The target is a heavy metal transporter from Bacteroidota: MKKLAIMWVLILTTFLSFADNPSTVKIKTSAICEMCKERIEKRLAFTKGVKDVNLNLDDKVVSVTYNPKKTNVEALKKVITETGYDADDVQKNEEAHSKLPSCCQKTSKGMKH

The starting antibody Fv, with heavy (H:) and light (L:) chains each numbered sequentially: VH: QVQLVQSGAEVKKPGESVKVSCKASGYTFIEHSLHWVRQAPGQGLEWMGWIFPYNGKTQYNEKFKGRVTITADKSTSTAYMELSSLRSEDTAVYYCARSDEILDYWGQGTTVTVSS VL: DIQMTQSPSSLSASVGDRVTITCKASQNIISALAWYQQKPGKAPKLLISSASTLQSGVPSRFSGSGSGTDFTLTISSLQPEDFATYFCQQNLRKPFTFGQGTKVEIK

Every structure and outcome here is a computed prediction, not a laboratory measurement.

## Design 1: H:Ser99 and L:Asn28

Q: Do glutamate in place of H:Ser99 and glycine in place of L:Asn28 make the binder stick better?

A: No, predicted binding is far worse, so the starting sequence remains the working design. H:Ser99 hydrogen-bonds to target Glu38, while L:Asn28 has no consistent partner. The variant cannot be placed reliably on the target. Repulsion between the new glutamate and Glu38 is plausible, though the glycine may also contribute.

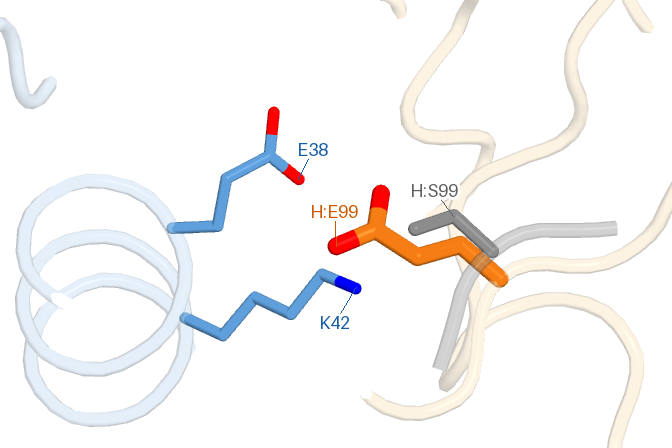
Glutamate in place of H:Ser99, with the old side chain gray, the new one orange, and target Glu38 and Lys42 blue. These views use one predicted model apiece and draw its polar contacts as dashes; a bond that most other predictions lack is treated as absent in the text.

## Design 2: H:Tyr54 and H:Glu101

Q: Tighter or looser with leucine in place of H:Tyr54 and aspartate in place of H:Glu101?

A: Far looser, by prediction, and no dependable binding arrangement emerges. The tyrosine rests against target Ala45 and Phe46. The glutamate lies along target Met35, Glu38 and Arg39, with a backbone hydrogen bond to Glu38 and a salt bridge to Arg39. Either smaller side chain might fall short of its partners.

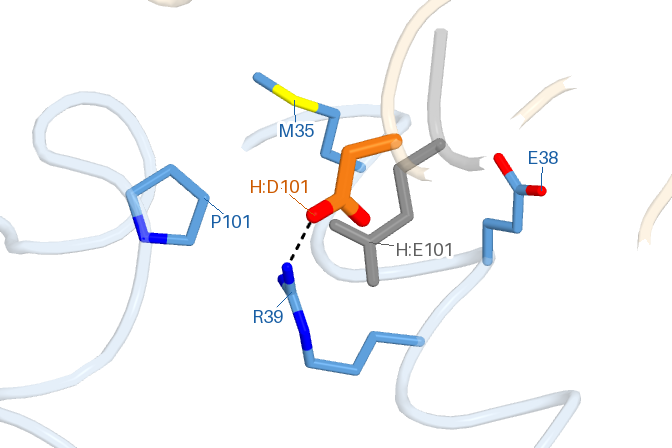
Aspartate in place of H:Glu101, with target Met35, Glu38, Arg39 and Pro101.

## Design 3: L:Arg93

Q: What would you expect asparagine in place of L:Arg93 to do to binding?

A: Weaken it, the prediction says. Arginine hydrogen-bonds to the backbones of target Ile32 and Leu57 and leans on Leu57, whereas asparagine only grazes target Glu34. It seems too short to reach those backbone groups, and contacts gained elsewhere do not compensate.

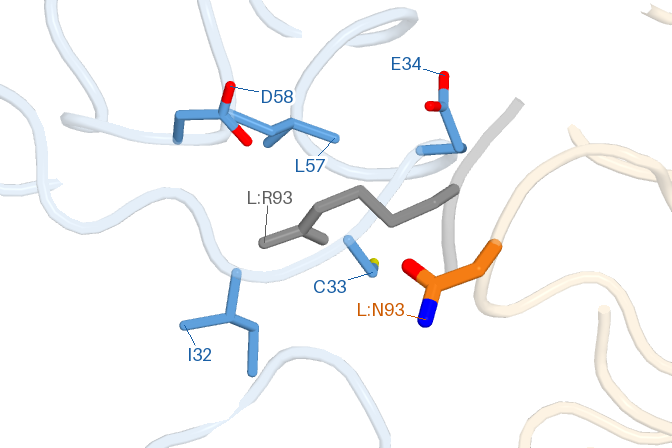
Asparagine in place of L:Arg93, with target Ile32, Glu34 and Leu57.

## Design 4: L:Ser31

Q: Does threonine in place of L:Ser31 push affinity up or down?

A: Up, as computed, and this becomes the working design. Serine simply sits against target Cys103, while threonine hydrogen-bonds to target Ser102 and the Cys103 backbone. Both carry a hydroxyl, so threonine's extra methyl may hold that group in a more useful orientation.

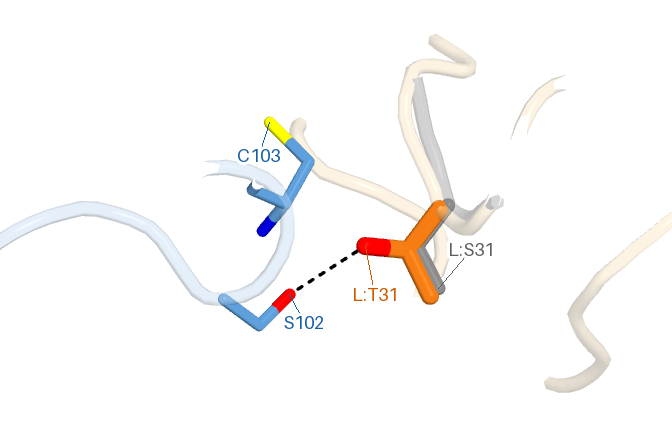
Threonine in place of L:Ser31, with target Ser102 and Cys103.

## Design 5: H:Lys57

Q: With tyrosine in place of H:Lys57, does the design keep, gain or lose binding?

A: It is expected to lose a great deal. Lysine hydrogen-bonds to target Asn54 and the Val53 backbone, despite the like charge of target Lys37 nearby. Tyrosine instead bonds to target Asp52 and rests on Asn54, while H:Phe52 leaves target Lys42 and Phe46. The ring probably shifts the loop out of a better position.

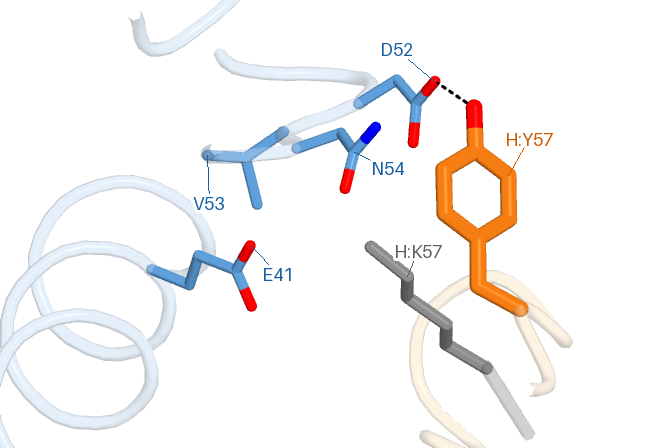
Tyrosine in place of H:Lys57, with target Glu41, Asp52, Val53 and Asn54.

## Design 6: L:Arg93

Q: Does tyrosine in place of L:Arg93 improve the binder's hold?

A: No, modelled binding is far worse. Tyrosine still meets target Leu57, but the hydrogen bonds to the target backbone at Ile32 and Leu57 disappear, as does the backbone bond between L:Asn91 and target Glu34. Packing alone apparently cannot replace arginine's hydrogen-bonding tip.

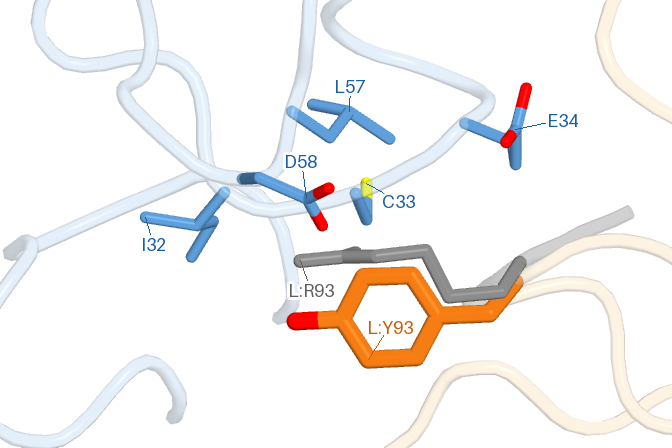
Tyrosine in place of L:Arg93, with target Ile32, Glu34 and Leu57.

## Design 7: H:Asn55 and H:Glu101

Q: Tighter or looser with proline in place of H:Asn55 and aspartate in place of H:Glu101?

A: Looser, as predicted. Proline gives up a faint touch on target Ala45. Aspartate retains target Met35 and the Arg39 salt bridge but loses target Glu38. Keeping the charge may not be enough, although proline could also distort its loop, where H:Phe52 and H:Tyr54 lose some packing.

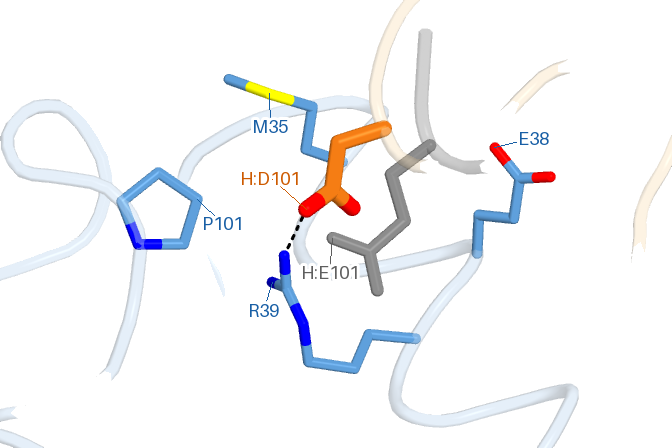
Aspartate in place of H:Glu101, with target Met35, Glu38 and Arg39.

## Design 8: L:Arg93 and L:Lys94

Q: What should isoleucine in place of L:Arg93 and arginine in place of L:Lys94 do to binding?

A: They are predicted to weaken it greatly. Isoleucine's side chain cannot hydrogen-bond to target Ile32 or Leu57 and merely brushes target Glu34. L:Arg94 preserves lysine's salt bridge to Glu34 but not its backbone hydrogen bond. Losing L:Arg93 is a likely cause, given designs 3 and 6, but the effects are not separated.

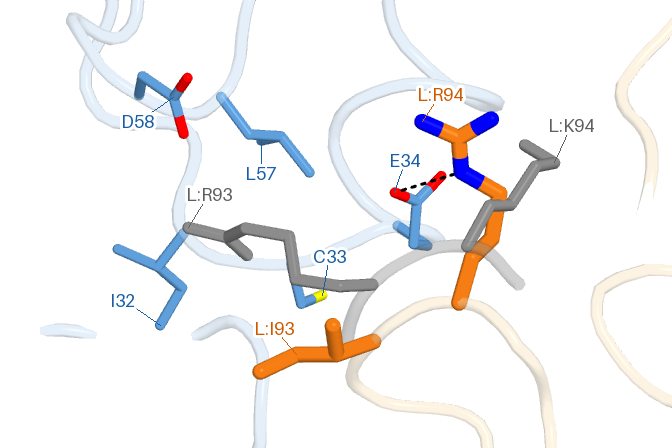
Isoleucine in place of L:Arg93 and arginine in place of L:Lys94, with target Ile32, Glu34 and Leu57.

## Design 9: H:Lys57 and L:Ser50

Q: Does affinity go up or down with tyrosine in place of H:Lys57 and leucine in place of L:Ser50?

A: Computed affinity goes down. Tyrosine again forfeits the hydrogen bonds to target Val53 and Asn54. Leucine trades a backbone bond to target Ser102 for nonpolar contact with target Met35 and Pro101. The drop is smaller than with tyrosine alone, so leucine may partly compensate.

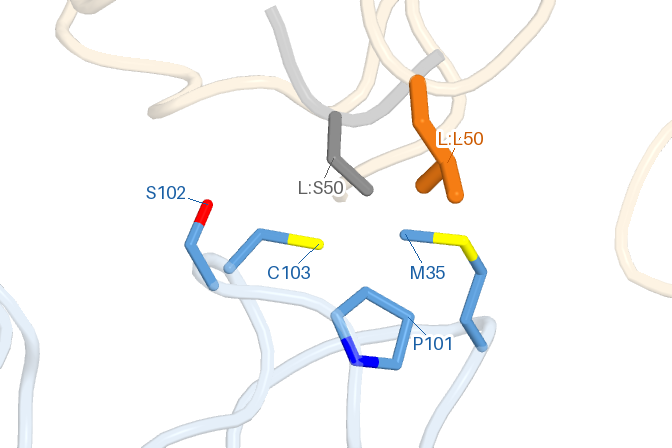
Leucine in place of L:Ser50, with target Met35, Pro101, Ser102 and Cys103.

## Design 10: H:Glu31 and H:Tyr54

Q: Is binding kept, gained or lost with tyrosine in place of H:Glu31 and arginine in place of H:Tyr54?

A: A large loss is predicted. Both original residues lie against target Phe46, and the H:Glu31 backbone bonds to target Lys42. The variant's placement is too uncertain to show new contacts. Arginine may suit the nonpolar patch at target Ala45 and Phe46 poorly, but either replacement could be responsible.

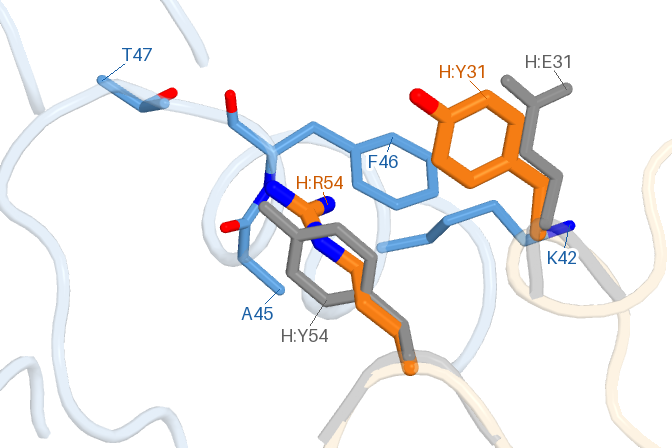
Arginine in place of H:Tyr54 and tyrosine in place of H:Glu31, laid onto the earlier design's pose, with target Lys42, Ala45 and Phe46.

## Design 11: H:Glu31 and L:Leu92

Q: Do glutamine in place of H:Glu31 and tyrosine in place of L:Leu92 make the binder stick better?

A: Yes, predicted binding improves, and both join L:Thr31 in the working design. Glutamine repeats glutamate's contacts with target Lys42 and Phe46. Tyrosine keeps leucine's contact with target Cys33 and its backbone bond to target Glu34, and also reaches target Ile32. The broader ring may explain the gain, though this pair alone cannot establish that.

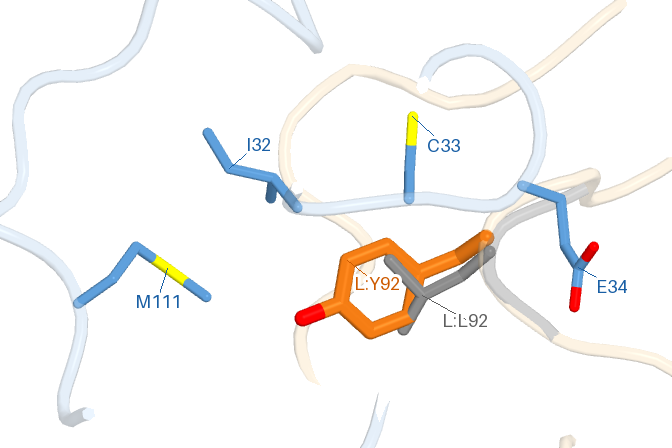
Tyrosine in place of L:Leu92, with target Ile32, Cys33, Glu34 and Met111.

## Design 12: H:Tyr54 and L:Tyr92

Q: Tighter or looser with phenylalanine in place of H:Tyr54 and asparagine in place of L:Tyr92?

A: Looser, as modelled. Phenylalanine holds target Ala45 and Phe46 and adds target Lys51, but H:Phe52 slips off target Lys42 and Phe46. The small, polar asparagine keeps the backbone bond to target Glu34 while uncovering Ile32 and Cys33 beside it. Either loss of packing could matter.

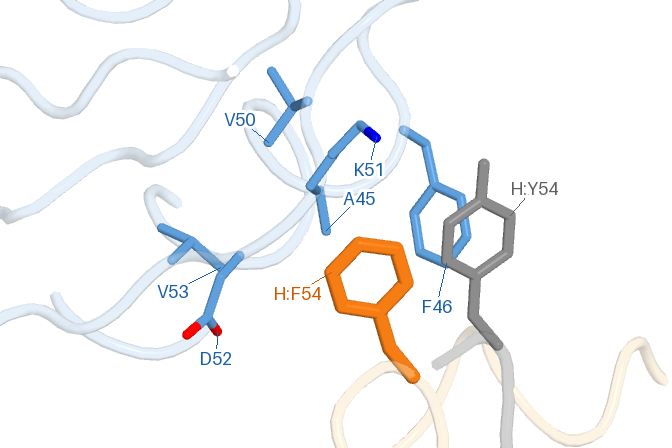
Phenylalanine in place of H:Tyr54, with target Ala45, Phe46 and Lys51.

## Design 13: H:Gln31 and H:Ser33

Q: What would you expect from glutamate in place of H:Gln31 and leucine in place of H:Ser33?

A: Little change in predicted binding, so the working design stands. Glutamate matches glutamine's contacts. Serine scarcely reaches target Glu38, whereas leucine packs against Glu38 and target Lys42. Meanwhile L:Lys94 loses its salt bridge to target Glu34, so gain and loss may cancel.

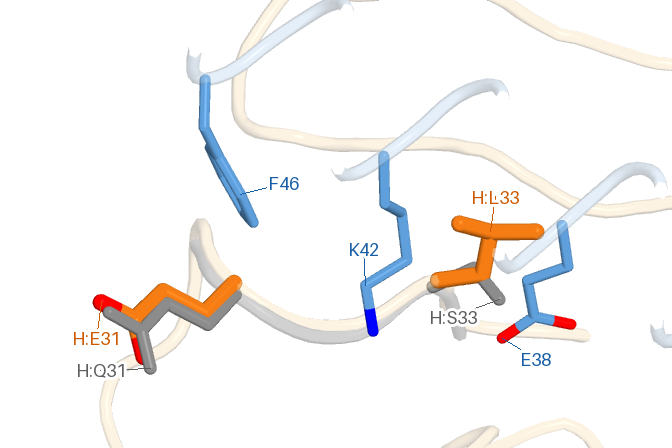
Glutamate in place of H:Gln31 and leucine in place of H:Ser33, with target Glu38, Lys42 and Phe46.

## Design 14: H:Gln31

Q: Does glutamate in place of H:Gln31, by itself, push affinity up or down?

A: Neither, by prediction, and glutamine stays. Both residues touch target Phe46 and bond to target Lys42 through their backbone, so charge seems unimportant here. This points to L:Tyr92 as the source of the gain in design 11.

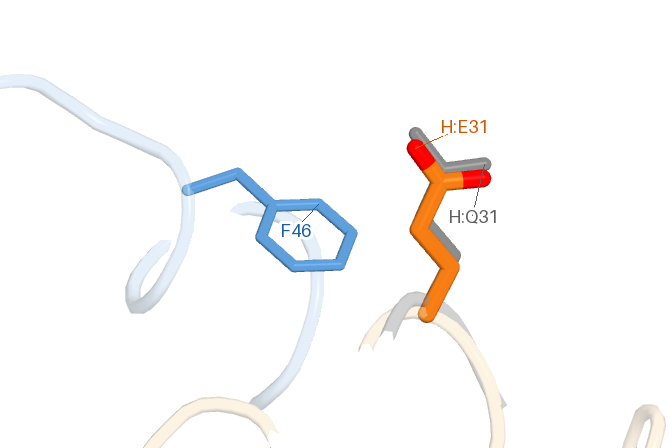
Glutamate in place of H:Gln31, with target Phe46.

## Design 15: L:Tyr92

Q: With glutamine in place of L:Tyr92, is binding kept, gained or lost?

A: A loss is expected. Glutamine retains target Cys33 and the backbone bond to target Glu34 but misses target Ile32, and L:Asn91 loses its own backbone bond to Glu34. A flexible, polar side chain probably covers this surface less well than a ring.

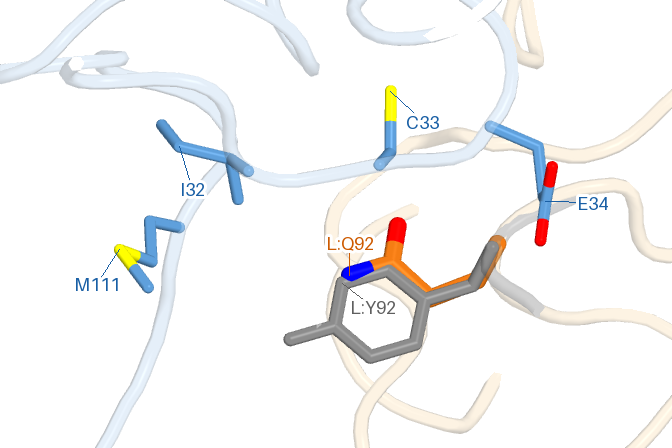
Glutamine in place of L:Tyr92, with target Ile32, Cys33 and Glu34.

## Design 16: L:Tyr92

Q: Does isoleucine in place of L:Tyr92 help the binder stick?

A: No, computed binding is worse. The contacts with target Cys33 and Glu34 survive, but target Ile32 is lost again. Being nonpolar appears insufficient without the ring's reach.

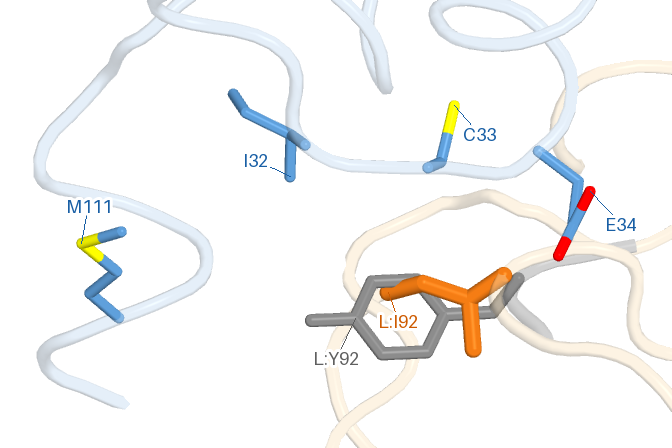
Isoleucine in place of L:Tyr92, with target Ile32, Cys33 and Glu34.

## Design 17: H:Tyr54 and L:Lys94

Q: Tighter or looser with proline in place of H:Tyr54 and glutamate in place of L:Lys94?

A: Far looser, according to the prediction. Where tyrosine covers target Ala45 and Phe46, proline only skims Phe46. Glutamate turns lysine's salt bridge with target Glu34 into a meeting of like charges, and the backbone bond goes too. Both changes look unfavorable, but their shares are unknown.

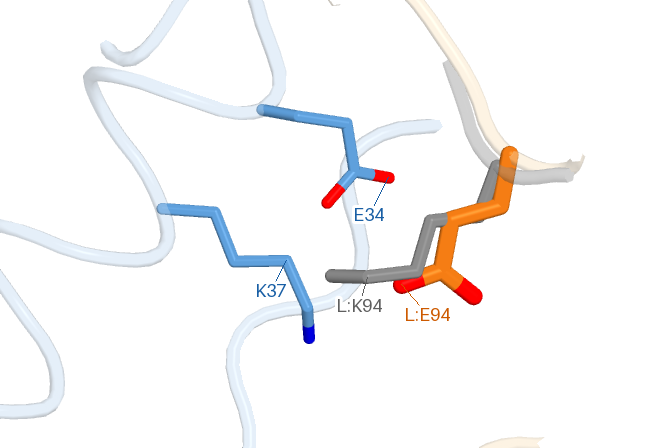
Glutamate in place of L:Lys94, with target Glu34 and Lys37.

## What this target wants

The best overall is design 11, with threonine in place of L:Ser31, tyrosine in place of L:Leu92 and glutamine in place of H:Glu31. It is predicted to bind far better than the start, through a confidently modelled interface.

Its sequence is: VH: QVQLVQSGAEVKKPGESVKVSCKASGYTFIQHSLHWVRQAPGQGLEWMGWIFPYNGKTQYNEKFKGRVTITADKSTSTAYMELSSLRSEDTAVYYCARSDEILDYWGQGTTVTVSS VL: DIQMTQSPSSLSASVGDRVTITCKASQNIITALAWYQQKPGKAPKLLISSASTLQSGVPSRFSGSGSGTDFTLTISSLQPEDFATYFCQQNYRKPFTFGQGTKVEIK

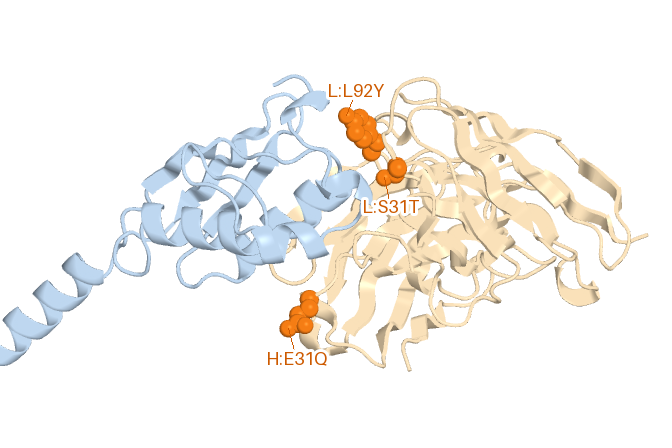
The whole final complex, with the target pale blue, the binder pale orange, and side chains that differ from the start as orange spheres.

On the light chain, the predictions favor threonine at L:31 to hydrogen-bond with target Ser102 and Cys103, and a tyrosine ring at L:92 to cover target Ile32 and Cys33. They also favor long, positively charged hydrogen-bond donors that reach the target backbone: arginine at L:93 near Ile32, and lysine at H:57 near Val53. Single replacements support each of these choices, while H:31 accepts glutamine or glutamate about equally.

Other preferences are less certain because they come from paired replacements. The predictions favor keeping L:Lys94 opposite target Glu34, the small H:Ser99 beside target Glu38, and the full length of H:Glu101 along target Met35, Glu38 and Arg39. Around target Phe46, they favor the ring of H:Tyr54 alongside the unvaried H:Phe52.

They disfavor acidic side chains facing target Glu34 or Glu38, smaller residues at L:92, and trading the hydrogen bonds of L:Arg93 or H:Lys57 for aromatic bulk.